# Reading a minibinder's interface with a lysozyme-like protein

## The starting design

The starting design is a 66-residue minibinder that rests two helices against a loop-rich surface of its target, a lysozyme-like domain-containing protein from leotiomyceta.

Target sequence: MQTHLTALLFLLPLLSNALPAQNSSPNPNLQTRAQKETQLTPKQIETIAPKSKSCESASSKDECATAAQAAPAISASFDKYKVHSRAEQAAVIGLMAFESEEFQYNRNHSPGVPGKGTRNMQSPTYNQKYASSLPDIADAAEQASSDADKVLDLLVDKTEYDFGSGAWFLTTQCGDDVRKQLQSGSEKGWKAYIRDCVGTEANRERRGYWERAVDALG

Starting design: MYAFKFSSPGELRQTIEELIDFLERYGDSPQAPTVVRKLQALLERFGDQISPELQQEIRDALARFA

The two are predicted to dock like this:
Amino acid sequence: MQTHLTALLFLLPLLSNALPAQNSSPNPNLQTRAQKETQLTPKQIETIAPKSKSCESASSKDECATAAQAAPAISASFDKYKVHSRAEQAAVIGLMAFESEEFQYNRNHSPGVPGKGTRNMQSPTYNQKYASSLPDIADAAEQASSDADKVLDLLVDKTEYDFGSGAWFLTTQCGDDVRKQLQSGSEKGWKAYIRDCVGTEANRERRGYWERAVDALG
Amino acid sequence: MYAFKFSSPGELRQTIEELIDFLERYGDSPQAPTVVRKLQALLERFGDQISPELQQEIRDALARFA
Repeated sequence: MQTHLTALLFLLPLLSNALPAQNSSPNPNLQTRAQKETQLTPKQIETIAPKSKSCESASSKDECATAAQAAPAISASFDKYKVHSRAEQAAVIGLMAFESEEFQYNRNHSPGVPGKGTRNMQSPTYNQKYASSLPDIADAAEQASSDADKVLDLLVDKTEYDFGSGAWFLTTQCGDDVRKQLQSGSEKGWKAYIRDCVGTEANRERRGYWERAVDALG
Repeated sequence: MYAFKFSSPGELRQTIEELIDFLERYGDSPQAPTVVRKLQALLERFGDQISPELQQEIRDALARFA
């Protein structure tokens, strides 16, 4: 049983990240337009994840987030991690909607892997790495490294971190080839993201969330 | 009794692999006994749907961490 920690070492050459399309001149209108382009609305999230309209029926109300809470948090994660492609945004939102059961949960309950959580149900090993990347909690995450649930607690206690792991995973763990295929907007690119980066089946239910996300982001 | 819901053989396999990987990395944690019990339950309830190789990986993990 090989851990795939070695895959992490290949992240460094990946992204002399070209943010060149953002070019430009120091223009206040340009910054305003970039913010608008990354701002998701609650209605878009509700279209993708209808259960997120309300947390009143949630089995775990402390884990549930509404679309009104999710939309700005997801938008902020795309700004932070530079996920500006609509195709990438749709793939990440669709994944999170599926994994979190439409934002009802942020901890894994079936099968209930300790420390598995956040909105993309990130594994305990990746949550250790993710938490270590966050300056305000990196030391606490190191101190908690023998207890996967305590590391997860640090992440889910802050909405920013709870919703940031999907974009973090895409941009730090997926490699350039997968991201370029995903940026095409094609089904083939989406399948590459699910199979070769996320490491799971591109089944019908995941496709349904992805298709709704593509449609909602328009 | 654990509620396990699997929509495919791949999902069952992935679940088992995640639980074993947890024990390999966190075998000393307070949560390890619960994961041991979940693996035991999966082997008992779904053993005929689990490849012989993966069944042996479960048994090896149980021998180390149970």

All structures and outcomes here come from computed predictions, not from measurements.

Along binder helix 1, Gln14 hydrogen-bonds to target Thr200, Glu18 forms a salt bridge with target Lys116, and Arg25 hydrogen-bonds to target Thr125. The helix also supplies nonpolar packing: Phe22 lies on target Val113 and Pro114, and Tyr26 on target Pro124 and Ala148. From helix 2, Gln31 hydrogen-bonds to target Asp147 and Asp149, Val35 touches target Pro114, and Lys38 bonds to the backbone of target Pro111 and Gly112.

Each mutant is made from, and compared with, the reference, meaning the best design so far. Residues belong to the binder unless marked as the target's.

## Helix 1 and its surroundings

What is the predicted effect of Thr15→Ile/Glu24→Leu/Tyr26→Val on binding?

Result: Strongly negative. The mutant cannot be placed reliably on the target, so its contacts are unknown. In the reference, Thr15 touches target Pro111, Glu24 has no lasting partner, and Tyr26 adds to its packing a hydrogen bond to the backbone of target Pro124. Valine may be too short to replace the ring, though the other mutations could share the blame.

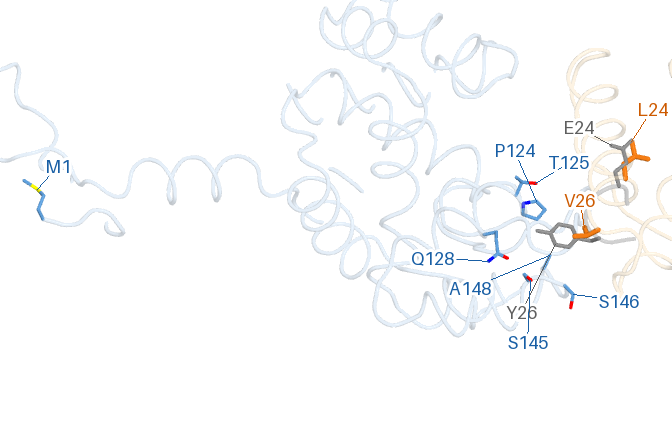
Tyr26→Val and Glu24→Leu with target residues including Pro124 and Ala148; old side chains are gray, new ones orange and target residues blue. These views use one predicted model apiece and draw its polar contacts as dashes; the text counts only contacts that most of the models share.

Would Gln14→Leu/Phe22→Met/Lys38→Thr strengthen the binder's grip?

Result: No, the modelled grip weakens. Leu14 and Thr38 touch target Thr200 and Pro111 respectively, without their predecessors' hydrogen bonds. Met22 keeps target Pro114 but exchanges Val113 for Pro124. The binder also shifts, bringing Tyr2 onto the target and taking Tyr26 off target Pro124. The new contacts apparently do not repay the losses.

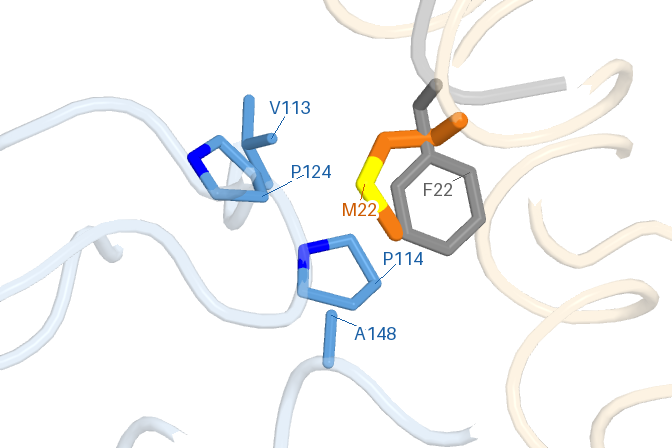
Phe22→Met with target Val113, Pro114, Pro124 and Ala148.

Does Glu17→Thr/Glu18→Gly/Glu24→Arg compromise binding?

Result: Yes, predicted binding is badly compromised, and no dependable pose emerges. Of the replaced residues, only Glu18 consistently engages the target. Glycine cannot form its salt bridge with target Lys116 and tends to destabilize helices, making this mutation the likeliest cause, though it is not tested alone.

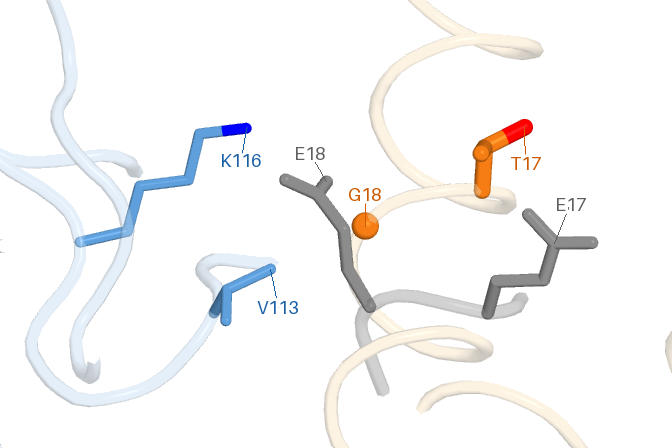
Glu18→Gly and Glu17→Thr with target Val113 and Lys116.

What happens to binding with Phe4→Ile/Phe22→Lys/Glu24→Asp?

Result: It is predicted to get much weaker, and the binder's placement becomes uncertain. In the reference, Phe4 only grazes target Pro111 and Glu24 lacks a stable partner. Suspicion therefore falls on Lys22, which would bring a charge to nonpolar target Val113 and Pro114.

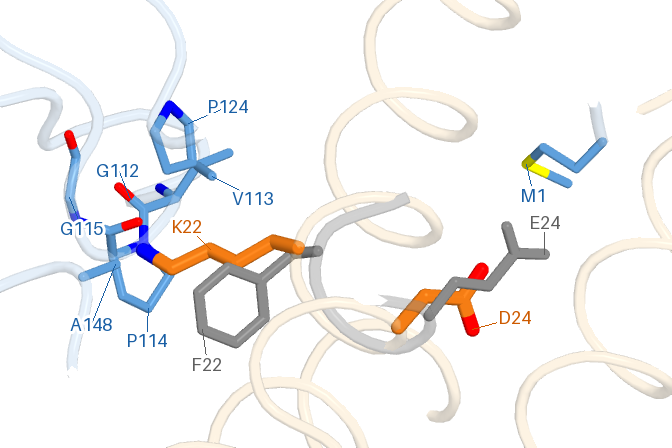
Phe22→Lys and Glu24→Asp, laid onto the reference pose, with target residues including Val113, Pro114 and Pro124.

Is Ala3→Arg/Phe22→Val/Lys38→Glu harmful or helpful to the complex?

Result: Harmful, by prediction. Arg3 skims target Ser110 as alanine does, and Val22 meets target Pro114 and Pro124 with a smaller side chain. Glu38 touches target Pro111, but a carboxylate cannot donate lysine's hydrogen bonds. Elsewhere, Asp21 gains a hydrogen bond to target Thr125 while Gln14 and Tyr26 lose theirs. Both the missing ring and the lost bonds may contribute.

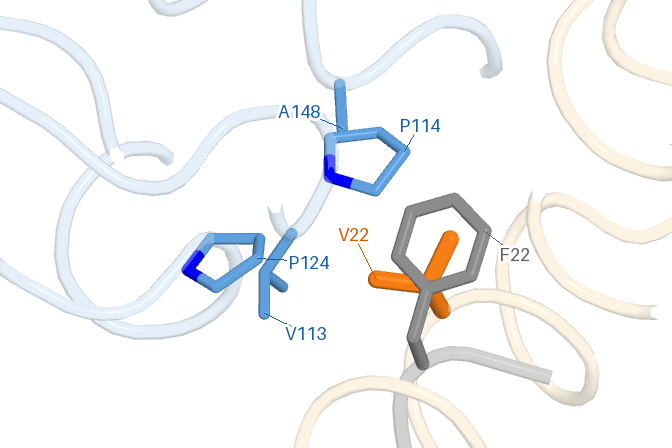
Phe22→Val with target Val113, Pro114, Pro124 and Ala148.

What is the expected effect of Arg13→Lys/Gln14→Arg/Tyr26→Phe on binding?

Result: Neutral. Position 13 stays out of the interface. Phe26 gives up tyrosine's hydrogen bond but still covers target Pro124 and Ala148, suggesting that the ring matters more than the hydroxyl. Arg14 loses the bond to target Thr200 and sits near the like charges of target Lys116 and Arg206. New links, from Ser7 to target Asn203 and Glu11 to target Arg206, may compensate.

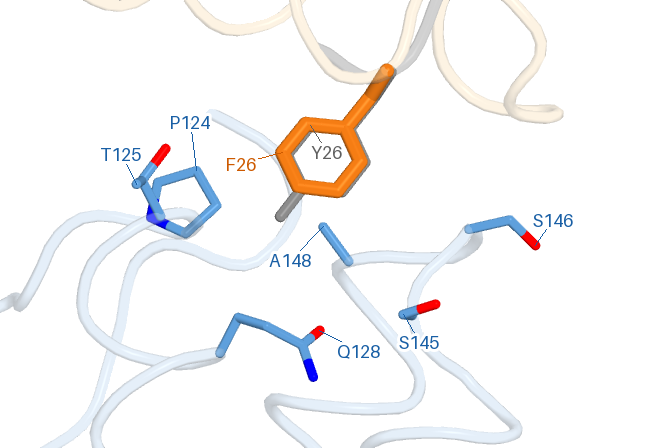
Tyr26→Phe with target residues including Pro124, Gln128 and Ala148.

Would Glu11→Pro tighten the hold on the target?

Result: No, predicted binding stays roughly where it is. Glu11 only brushes target Glu201, and proline makes no lasting contact. Arg25 also loses its hydrogen bond to target Thr125. Proline often disrupts helices, but may be tolerated this near the start of one. The starting design remains the reference.

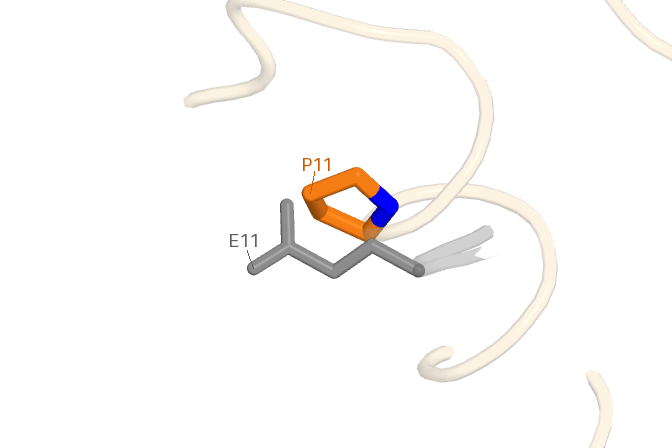
Glu11→Pro, with no target residue close enough to draw.

## The loop between the helices

Is binding compromised by Ser29→Gly?

Result: It isn't; predicted binding strengthens, and this mutant becomes the reference. Either residue only grazes target Ser146, so the benefit seems indirect. Pro30 now rests on target Asp147, and Phe22 leaves target Val113 to reach Pro124 and Ala148. Glycine allows backbone angles that other residues disfavor, which may let the loop and its neighbours settle against the target.

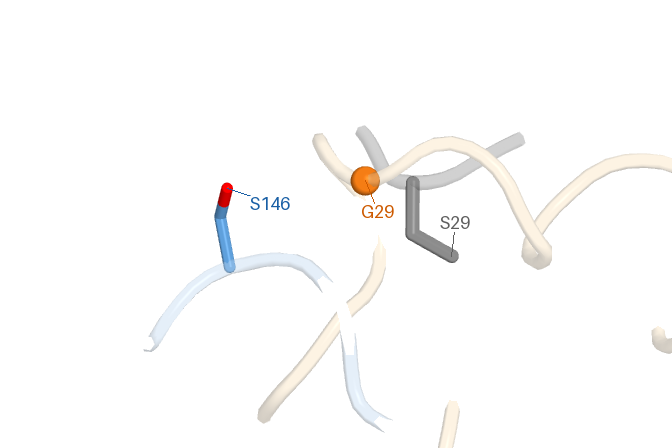
Ser29→Gly with target Ser146.

What happens to binding if we go with Pro30→Lys?

Result: Computed binding gets weaker. Lysine replaces proline's packing against target Asp147 with a salt bridge, and Gln31 gains a hydrogen bond to target Asp149, but Phe22 loses target Ala148. Proline's rigidity may be worth more here than a complementary charge.

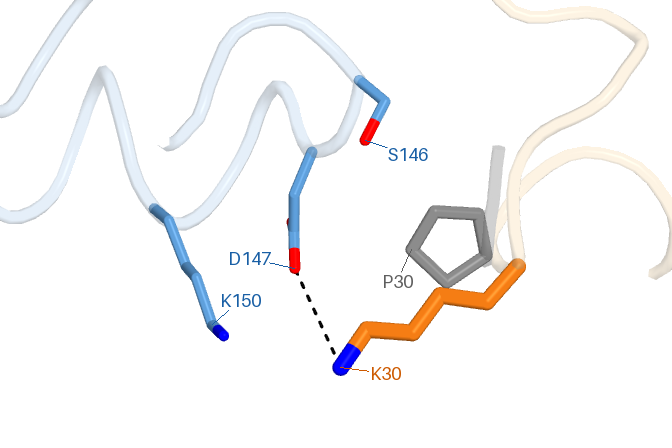
Pro30→Lys with target Ser146, Asp147 and Lys150.

## Along helix 1 and into the loop

Does Gln14→Arg/Tyr26→Phe/Ala41→Glu harm or help the complex?

Result: It is predicted to help, and all three mutations join Gly29 in the new reference. Where Gln14 now only skims target Gly199 and Thr200, Arg14 forms a salt bridge with target Glu201. Phe26 loses the backbone hydrogen bond and the contact with target Ser146, but keeps target Pro124 and Ala148 and adds Gln128. Position 41 has no lasting partner before or after.

Arg14 and Phe26 also appear in the earlier neutral mutant, where the arginine sits near positive charges. Finding an acidic partner may explain the difference, but the two designs also differ at positions 13, 29 and 41.

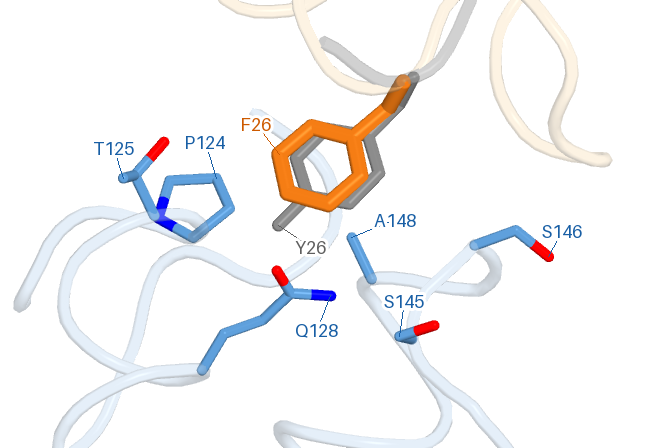
Tyr26→Phe with target residues including Pro124, Gln128, Ser146 and Ala148.

What effect is Asp21→Tyr/Phe22→Tyr/Arg25→Thr expected to have on binding?

Result: A strongly negative one. Tyr21 leans on target Thr125, which aspartate only brushes, but the short Thr25 loses arginine's hydrogen bond and packing there. Tyr22 keeps target Pro114 and Pro124 but not Ala148, and Gln31 loses its bonds to target Asp147 and Ala148. The added hydroxyl at 22 may fit this nonpolar patch poorly, though its effect cannot be separated from the others.

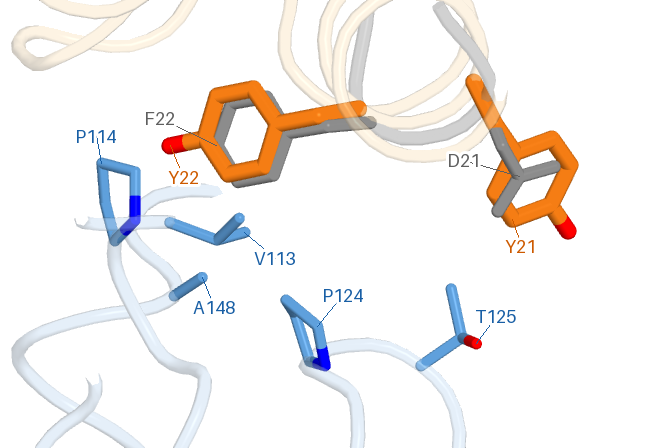
Phe22→Tyr and Asp21→Tyr with target residues including Pro114, Pro124, Thr125 and Ala148.

Would Pro30→Gln strengthen the grip on the target?

Result: No, the predicted grip weakens sharply. Glutamine loses proline's contact with target Asp147 and finds no replacement. Farther away, Lys5 and Ser8 gain hydrogen bonds, but Arg14 loses its salt bridge with target Glu201. A looser loop may change how all of helix 1 sits.

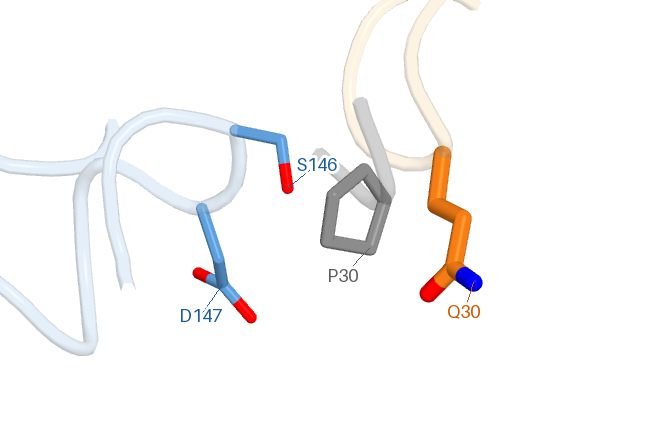
Pro30→Gln with target Ser146 and Asp147.

## Helix 2 and the binder's loops

Does Gly10→Glu/Asp21→Arg/Val35→Phe compromise binding?

Result: Yes, severely in the prediction. Position 10 remains at the fringe, and Arg21 loses aspartate's faint touch on target Thr125. Phe35 still meets target Pro114, but the binder moves: Phe4 and Phe6 gain contacts at target Ser110 and Pro111, while Ser8 and Arg14 let go of target Glu201. The larger ring may act as a wedge, though no mutant isolates it.

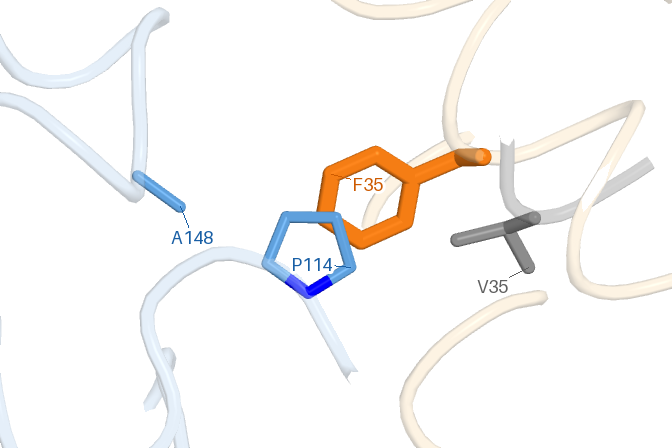
Val35→Phe with target Pro114 and Ala148.

What becomes of binding with Pro30→Asp?

Result: Modelled binding gets much weaker. As with glutamine, the contact with target Asp147 and the Arg14 salt bridge both disappear. New bonds from Gly10 and Glu11 do not appear to compensate. Repulsion from target Asp147 may contribute, but positive, neutral and negative replacements all fare worse, which points to the loss of proline itself.

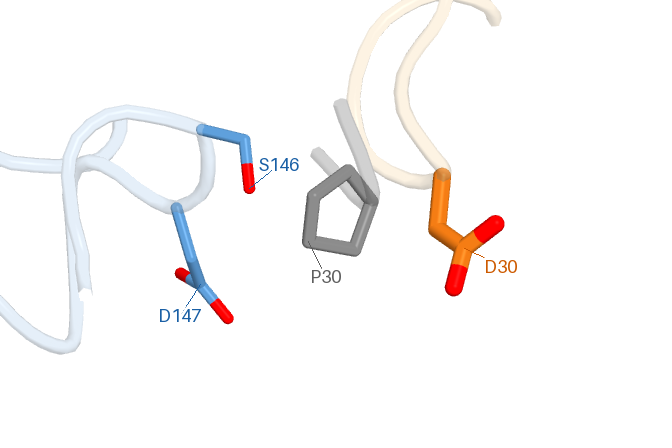
Pro30→Asp with target Ser146 and Asp147.

Is Ala3→Asn/Lys38→Met/Ser51→Glu harmful or helpful to the complex?

Result: Helpful, by prediction, and this mutant becomes the reference. Asn3 hydrogen-bonds to target Ser110, which alanine does through its backbone. Met38 loses lysine's hydrogen bond but still lies against target Pro111 and Gly112, perhaps sparing the cost of partly burying a charge. Position 51 stays out of the interface. Leu19 gains target Val113 and Asp21 bonds to target Thr125, while Thr15 and Glu18 lose some packing. The credit belongs to the mutations as a group.

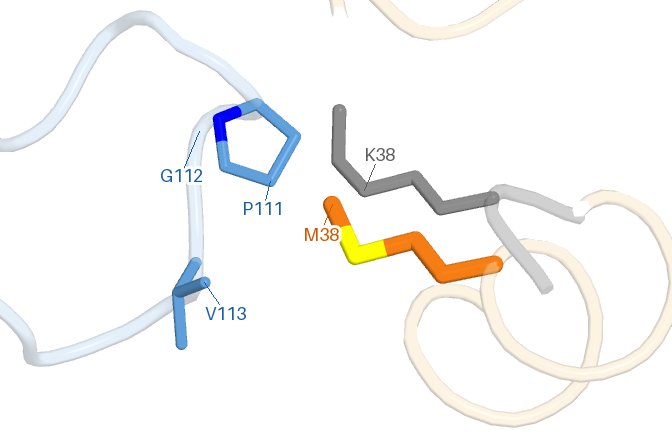
Lys38→Met with target Pro111, Gly112 and Val113.

## The whole interface

The best design overall is: MYNFKFSSPGELRRTIEELIDFLERFGDGPQAPTVVRMLQELLERFGDQIEPELQQEIRDALARFA

It carries Ala3→Asn/Gln14→Arg/Tyr26→Phe/Ser29→Gly/Lys38→Met/Ala41→Glu/Ser51→Glu. Its interface is modelled with confidence, and its predicted binding is far better than the starting design's.

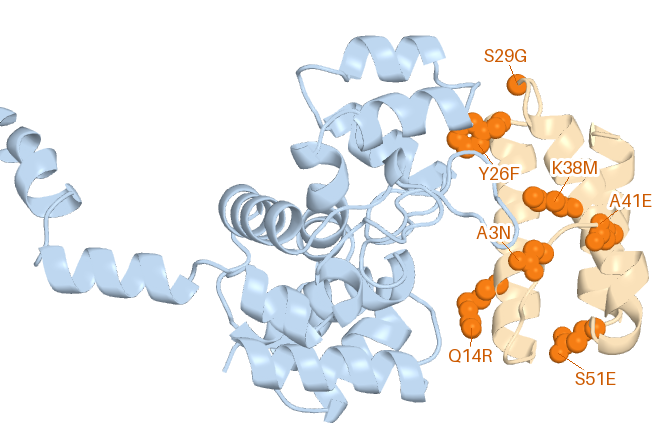
The final complex, with the target pale blue, the binder pale orange and side chains that differ from the start as orange spheres.

The predictions favor a nonpolar centre, with Phe22 and Phe26 covering the patch formed by target Pro114, Pro124 and Ala148. Every mutant that replaces Phe22 fares worse, although each carries other mutations too. Position 26 appears to need a ring but not a hydroxyl. On helix 2, the favored residues are a compact valine at 35 and a long side chain at 38, methionine in the best design.

Around this centre, the predictions favor matched polar partners: Arg14 with target Glu201, Glu18 with target Lys116, Asp21 and Arg25 with target Thr125, and Gln31 with target Asp147. The clearest evidence, from single mutations, supports a flexible Gly29 followed by a rigid Pro30.

The predictions argue against replacing that proline, even to gain a salt bridge. More tentatively, they disfavor glycine at 18, a charged, polar or smaller residue at 22, a short side chain at 26 and extra bulk at 35.